Side chains at the interface of a nanobody and acetolactate synthase

The target is acetolactate synthase, an enzyme of branched-chain amino acid synthesis, and the sequence used here may represent only one domain. The site lies on beta strands that mix nonpolar and charged side chains.

Target sequence: MERYLLDIKADDKPVLLERVLRVIRHRGFIIKQVAATQNHESHVASVEIIVDSDRPITFITNQIEKLWDVRTVDVTKIARDQLPNNNLQQKVCA

Starting nanobody: EVQLVESGGGLVKPGGSLRLSCAASGFPVRDYIMAWFRQAPGKEREFVSAIFPLVSTLYVDSVKGRFTISRDNAKNSLYLQMNSLRAEDTAVYYCAAGTSKVRDINNLAYWGQGTLVTVSS

Predicted starting complex, target first:
């Protein structure tokens, strides 16, 4: 099982995060951490998501890239022993 | 030109603390993946901690609860606060950086020269 950090930039829309998380859940990837923030001046939403999976990461990145509001998806492979704190940091910042 | 310069290494007793600094030039640290790695004598370089552009931080299990990564965008600098130091933390510590295009955290594009941390009685 591999771990990835997804770095997503998108248009600042109310349902963006829900759509991204739905893609990930429907493909059976395990979400370990989610963080999102919005920049009111640039109208850009930034999302960082850590996921675990035995499947190719392209199963979800290809679908996330197809969402209307998504501008970019960048993926960084990280080792499993690099886990975030057991108290997950689930923050939404403005 | 991109440059990373580490400082703050030294000799410290077990249980002690050190704060490592990494001064970056040529790019804004806020937009980059910033990381600390270390290499003990005779061993492969290993990941210690990373901080991502938004908020995500990562730590190797052996340092969780003892080390804290942070950055100061105004000073364009990365830090590693190391508490409760142990002999096994003895290593050369490297600052590293890469864009979000990096595919593997272990293959960052930019590296400093390192600063030596020795934990010994």
């Amino acid at each position: 099982m591999e771990r990835y950090l997804l770095d997503i930039k998108a248009d600042d829309k109310p349902v963006l995060l829900e759509r991204v998380l739905r893609v990930i859940r429907h493909r059976g990837f395990i979400i370990k951490q989610v963080a999102a923030t919005q920049n009111h001046e640039s109208h850009v939403a930034s999302v960082e998501i850590i996921v675990d999976s035995d499947r190719p990461i392209t199963f979800i990145t290809n679908q996330i890239e197809k969402l209307w509001d998504v501008r970019t998806v960048d993926v960084t492979k990280i080792a499993r022993d690099q886990l975030p704190n057991n108290n997950l940091q689930q923050k939404v910042c403005a | 030109e991109v440059q990373l310069v580490e400082s703050g290494g030294g000799l410290v007793k077990p249980g002690g603390s050190l704060r490592l600094s990494c001064a970056a030039s040529g790019f804004p640290v806020r937009d980059y993946i910033m990381a600390w790695f270390r290499q003990a004598p005779g061993k492969e370089r290993e990941f210690v901690s990373a901080i991502f552009p938004l908020v995500s931080t990562l730590y190797v299990d052996s340092v969780k609860g003892r080390f804290t990564i942070s950055r100061d965008n105004a000073k364009n600098s990365l830090y590693l606060q190391m508490n409760s130091l142990r002999a096994e933390d003895t290593a050369v510590y490297y600052c590293a950086a890469g864009t979000s295009k990096v595919r593997d955290i272990n293959n960052l594009a930019y590296w400093g020269q390192g600063t030596l941390v020795t934990v010994s009685s």

All structures here are generated by a model, and all effects on binding are predicted from them rather than measured. The nanobody's CDR2 loop lies against target Leu5, Ala35 to Thr37 and Glu48, while CDR3 follows the target strand from Asp74 to Ile78. Each step modifies the best design so far and is compared with it.

Step 1 puts tyrosine in place of Phe52, a CDR2 residue resting on target Leu5. The variant's predicted affinity comes out far behind that of the starting design, which is retained. The model finds no reliable placement for it. Tyrosine adds only a hydroxyl, so this spot may lack room for a polar group or a partner to satisfy it.

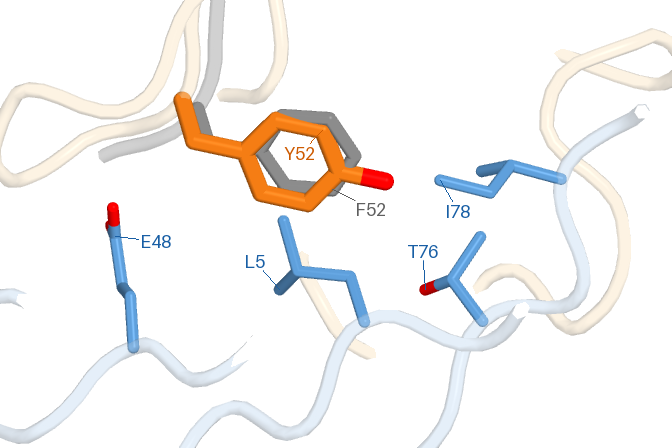
Tyrosine in place of Phe52, with the old side chain gray, the new one orange, and target Leu5, Glu48, Thr76 and Ile78 blue. The close-ups each come from a single predicted structure, whose polar contacts are dashed; the text counts only contacts that most of the models share.

Step 2 puts asparagine in place of both Leu58, which lies against target Ile78, and Val102, whose backbone hydrogen-bonds to target Thr76. The model suggests that affinity is higher than before, and both substitutions are carried forward. Asn58 keeps the Ile78 contact and adds hydrogen bonds to target Arg3 and the backbone of Ala79, while Asn102 makes no lasting contact.

The nanobody also shifts. Its Phe52 reaches target Ile50, its Thr57 backbone bonds to target Gln33, and its Asp61 nears the like-charged target Asp81, while its Val55 and Ser56 lose hydrogen bonds. The new bonds of Asn58 may explain the gain, but neither substitution is tested alone.

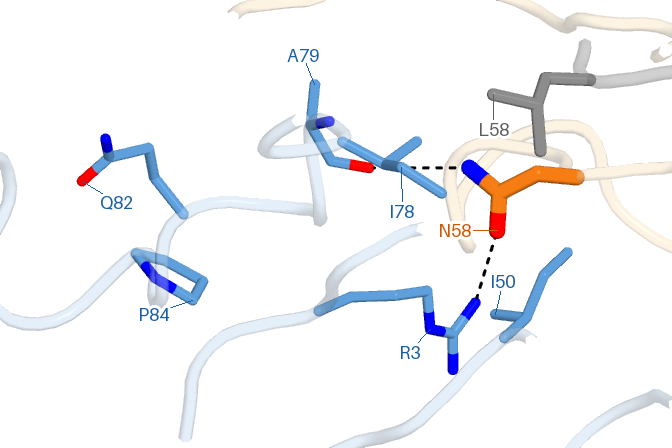
Asparagine in place of Leu58, with target Arg3, Ile50, Ile78 and Ala79 among the residues drawn.

Step 3 tries lysine in place of Ser56, which now only grazes target Gln33, Ala35, Glu48 and Ile50. Predicted binding is down, so serine stays. Lys56 makes a backbone hydrogen bond to Gln33 but no salt bridge to Glu48. The nanobody moves, gaining contacts through Pro53 and Val55 but losing others, including Leu54 with target Val47 and Asn58 with target Ile78. A long, charged side chain probably sits poorly on this partly nonpolar patch.

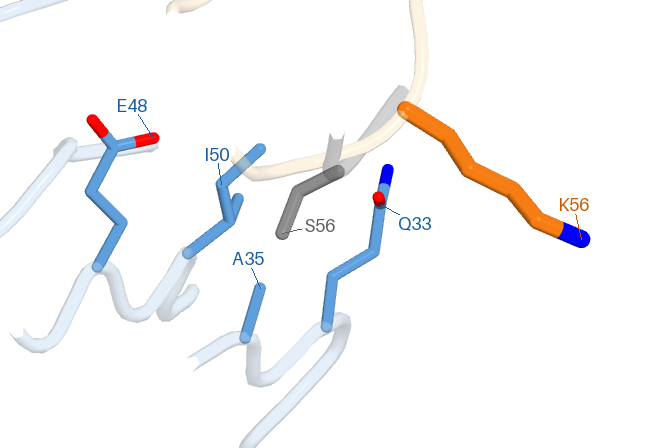
Lysine in place of Ser56, beside target Gln33, Ala35, Glu48 and Ile50.

Step 4 puts serine in place of Arg103, a CDR3 residue that hydrogen-bonds backbone to backbone with target Lys77. Computed affinity falls behind the best design so far, and arginine is kept. The backbone bond survives, and although nanobody Lys64 approaches the similarly positive target Arg3, the contacts do not clearly explain the loss.

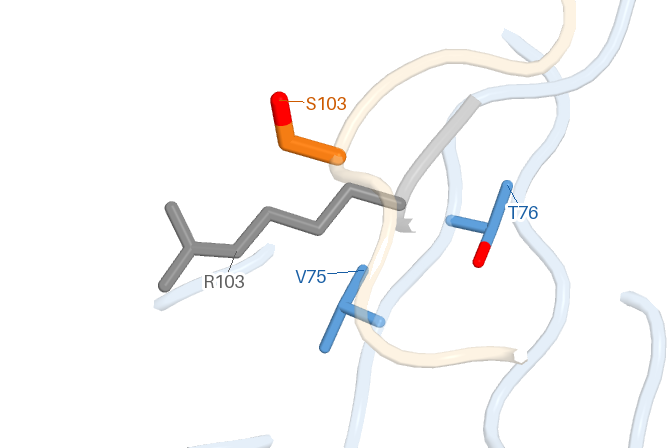
Serine in place of Arg103, near target Val75 and Thr76.

Step 5 puts leucine in place of Ser56, with its faint contacts to target Gln33, Ala35, Glu48 and Ile50. The model suggests higher affinity, and this becomes the best design so far. Leu56 presses against all four residues and target Val34, while nanobody Pro53 meets Glu48. Leucine likely buries surface that serine is too small to cover, without the charge of lysine. Nanobody Lys64 nears target Arg3 here too, so that approach need not prevent a gain.

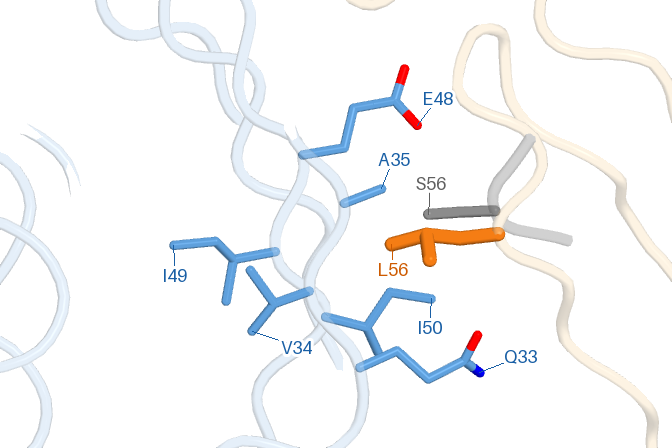
Leucine in place of Ser56, with target Gln33 to Ala35 and Glu48 to Ile50.

Step 6 tries aspartate in place of Asn58, which hydrogen-bonds to target Arg3 and touches Ile78. Predicted binding is about flat, and asparagine stays. Asp58 keeps the Ile78 contact and forms a salt bridge with Arg3. The cost of stripping water from the charges may cancel their attraction.

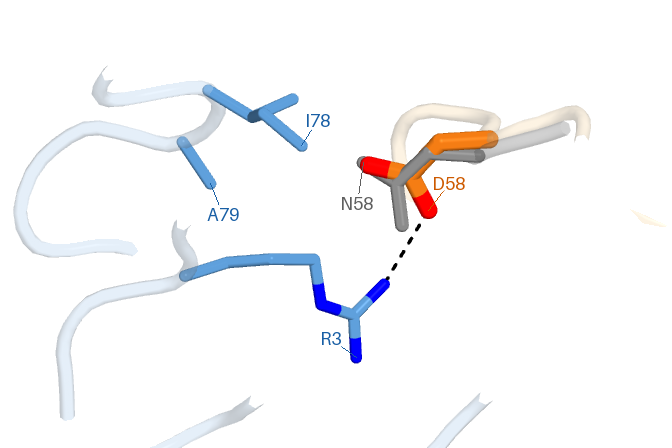
Aspartate in place of Asn58, beside target Arg3, Ile78 and Ala79.

Step 7 combines serine in place of Leu54 with alanine in place of Ser100. Leu54 spans target Ala35 to Thr37 and Ser46 to Glu48, and Ser100 hydrogen-bonds to target Asp7. Modelled affinity comes out far behind, and the pair is dropped. Ser54 keeps a backbone bond to Glu48 and adds a side-chain bond, but loses the rest of the patch. Ala100 touches target Asp74 instead of Asp7. Lost leucine packing is a plausible cause, though the missing Asp7 bond may contribute.

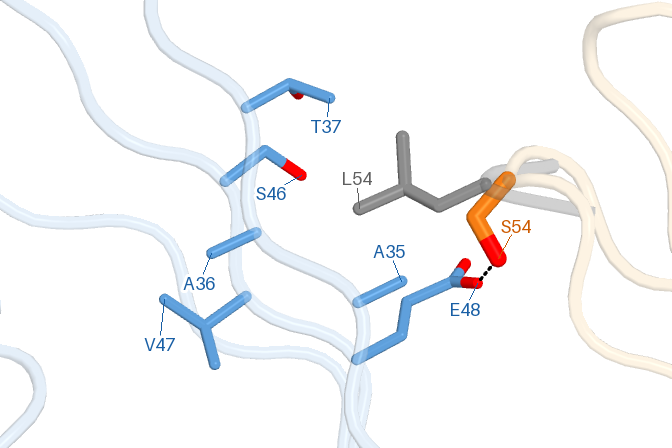
Serine in place of Leu54, with target Ala35 to Thr37 and Ser46 to Glu48.

Step 8 puts threonine in place of both Leu54, on that same broad patch, and Asp104, which brushes target Thr76 and Lys77. The model leaves affinity far lower than before, so neither is kept. Thr54 touches and bonds to Glu48 alone, and Thr104 rests on Lys77. Nanobody Pro53 loses Glu48, and Ser100 loses its bond to target Asp7. Again a small polar residue seems unable to replace leucine's coverage, although the effect is not isolated.

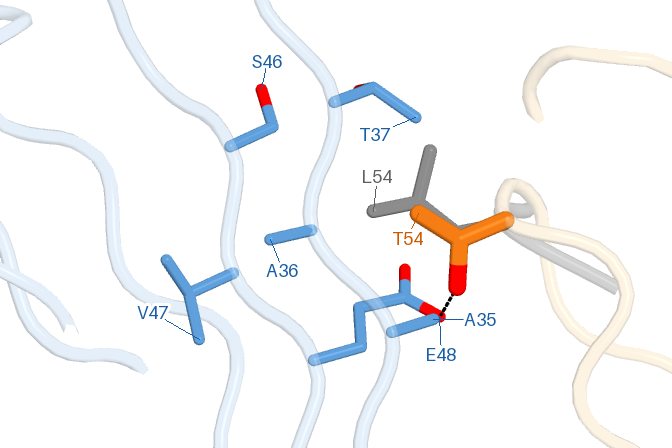
Threonine in place of Leu54, with target Ala35 to Thr37 and Ser46 to Glu48.

Step 9 puts serine in place of Pro53, which lies against target Glu48, and proline in place of the lightly engaged Asp104. Predicted binding is sharply down, and both are discarded. Ser53 hydrogen-bonds to Glu48, Pro104 remains at the margin and some packing appears elsewhere, but nanobody Lys101 loses its salt bridge to target Asp74. Proline restricts the backbone, so removing one or adding one could disturb either loop.

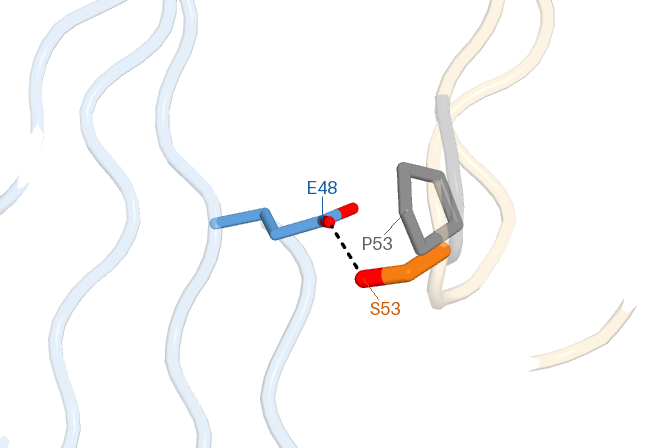
Serine in place of Pro53, beside target Glu48.

Step 10 tries asparagine in place of Asp104, which still only skims target Thr76 and Lys77. Computed affinity comes out about even, and aspartate stays. Asn104 makes the same slight contacts, suggesting that the negative charge matters little.

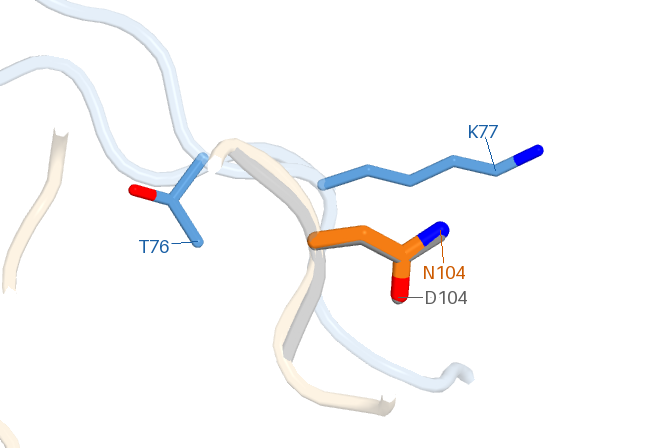
Asparagine in place of Asp104, near target Thr76 and Lys77.

Step 11 puts glutamate in place of the same peripheral Asp104. The model leaves affinity roughly where it was, and the design is unchanged. The longer side chain settles against target Lys77, but this contact apparently adds little.

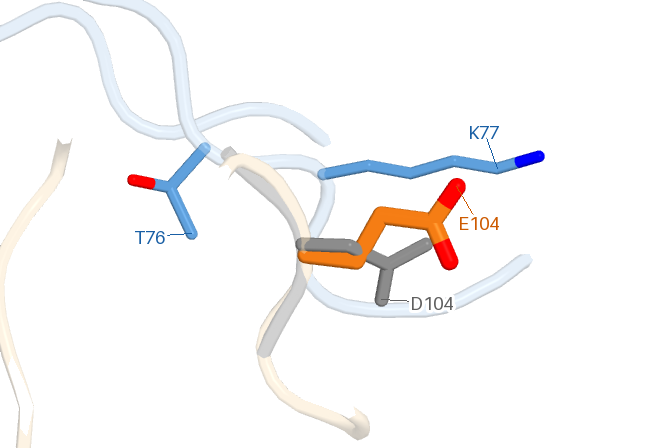
Glutamate in place of Asp104 near target Thr76 and Lys77, with the old binder overlaid on the new pose.

Step 12 combines tyrosine in place of Phe52 with phenylalanine in place of Leu54. Phe52 now contacts target Leu5, Ile50 and Ile78, while Leu54 covers the patch around target Ala36 and Val47. Predicted binding is far down, and neither is kept. No trustworthy pose emerges. Tyrosine alone was damaging in step 1, so this says little about phenylalanine at position 54.

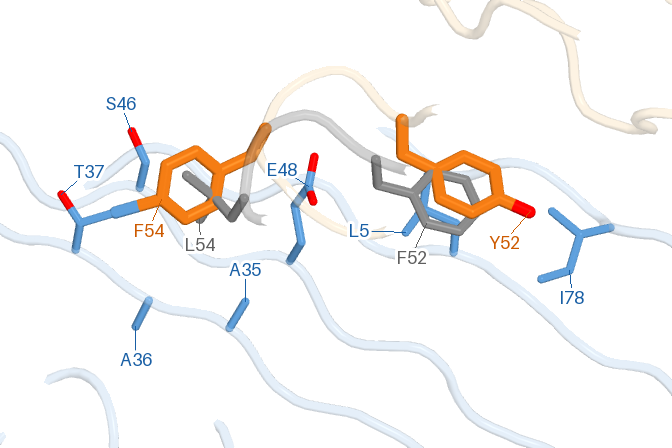
Tyrosine in place of Phe52 and phenylalanine in place of Leu54, with target residues including Leu5, Ala35 to Thr37, Glu48 and Ile78.

Step 13 puts tyrosine in place of Leu56, which covers target Gln33 to Ala35, Glu48 and Ile50. Expected affinity comes out far behind, so leucine stays. The model cannot place the variant with confidence. The rigid, hydroxyl-bearing ring may be too large for a space that suits leucine.

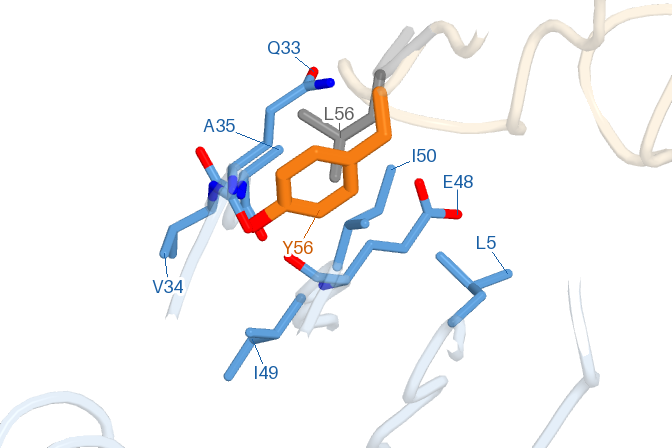
Tyrosine in place of Leu56, overlaid on the earlier pose, with target Leu5, Gln33 to Ala35 and Glu48 to Ile50.

Step 14 tries aspartate in place of Phe52, the ring against target Leu5, Ile50 and Ile78. The model suggests much lower affinity, and phenylalanine is retained. There is no dependable pose to inspect, but a charge among three nonpolar side chains is probably costly. Together with tyrosine, this points to a preference for a wholly nonpolar side chain.

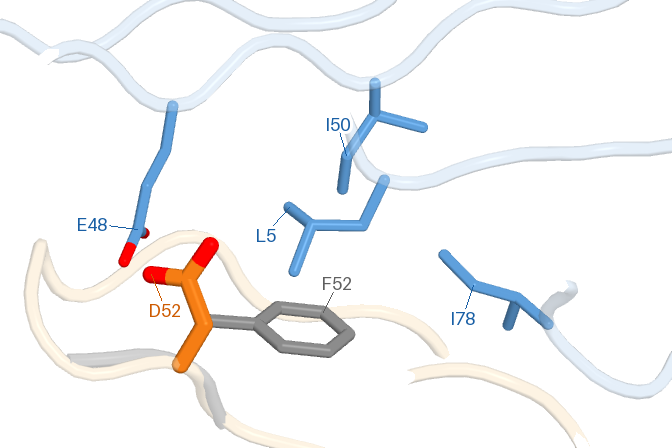
Aspartate in place of Phe52, overlaid on the earlier pose, with target Leu5, Glu48, Ile50 and Ile78.

Step 15 puts proline in place of Ser100, the hydrogen-bond partner of target Asp7. Predicted binding is down, so serine stays. Pro100 touches target Asp7 and Asp74 and makes a backbone bond to Thr76, but the Asp7 bond is gone. In CDR2, Leu56 gains target Ile49 and Pro53 loses target Glu48. The new contacts seemingly do not repay the lost hydroxyl or the stiffer backbone.

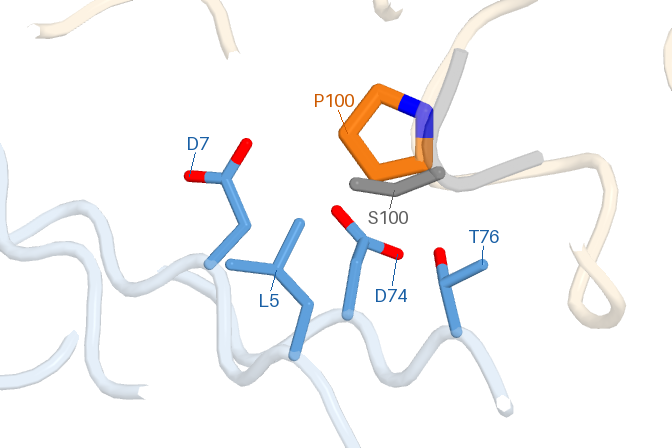
Proline in place of Ser100, with target Leu5, Asp7, Asp74 and Thr76.

Step 16 puts glycine in place of Val55, which scarcely reaches target Glu48. Predicted affinity comes out ahead, and the substitution is kept. Gly55 touches the target just as little, so the contacts do not explain the gain. Glycine may let the loop turn more easily between Leu54 and Leu56.

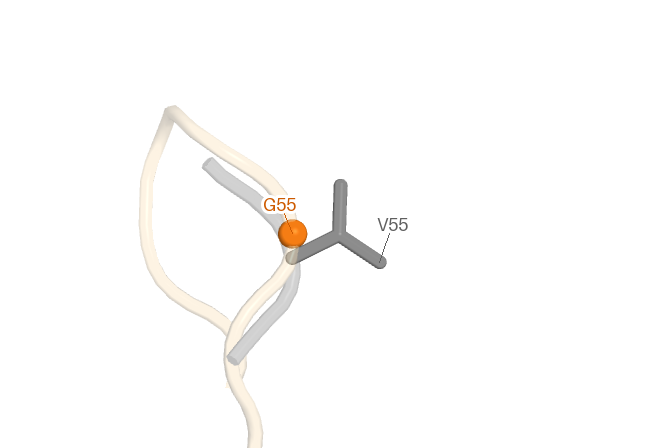
Glycine in place of Val55, with no target residue near enough to be drawn.

The best design overall carries Gly55, Leu56, Asn58 and Asn102. It is predicted to bind far better than the start, and its interface is modelled with confidence.

Final nanobody: EVQLVESGGGLVKPGGSLRLSCAASGFPVRDYIMAWFRQAPGKEREFVSAIFPLGLTNYVDSVKGRFTISRDNAKNSLYLQMNSLRAEDTAVYYCAAGTSKNRDINNLAYWGQGTLVTVSS

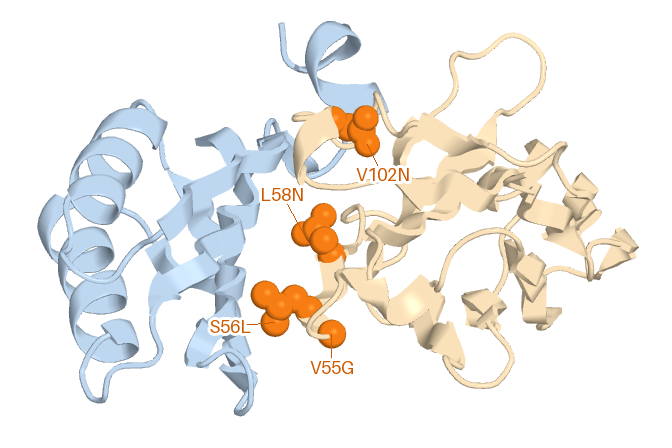
The whole final complex, with the target pale blue, the nanobody pale orange and the side chains that differ from the start as orange spheres.

The predictions favor a binder whose CDR2 lays closely fitted nonpolar side chains across the target's strands: Phe52 on target Leu5, Ile50 and Ile78, Leu54 over Ala35 to Thr37 and Ser46 to Glu48, and Leu56 over Gln33 to Ala35 and Glu48 to Ile50. They favor glycine at binder position 55, and either asparagine or aspartate at 58, facing target Arg3. In CDR3, the favored design pairs Ser100 with target Asp7 and Lys101 with target Asp74, while Arg103 and Ile105 bond backbone to backbone with target Lys77. Binder position 104 accepts aspartate, asparagine or glutamate about equally.

On the binder, the predictions argue against tyrosine or aspartate at 52, lysine or tyrosine at 56, proline at 100 and serine at 103. Small polar residues at 54, and serine at 53 together with proline at 104, also look unfavorable, though that evidence comes only from paired substitutions.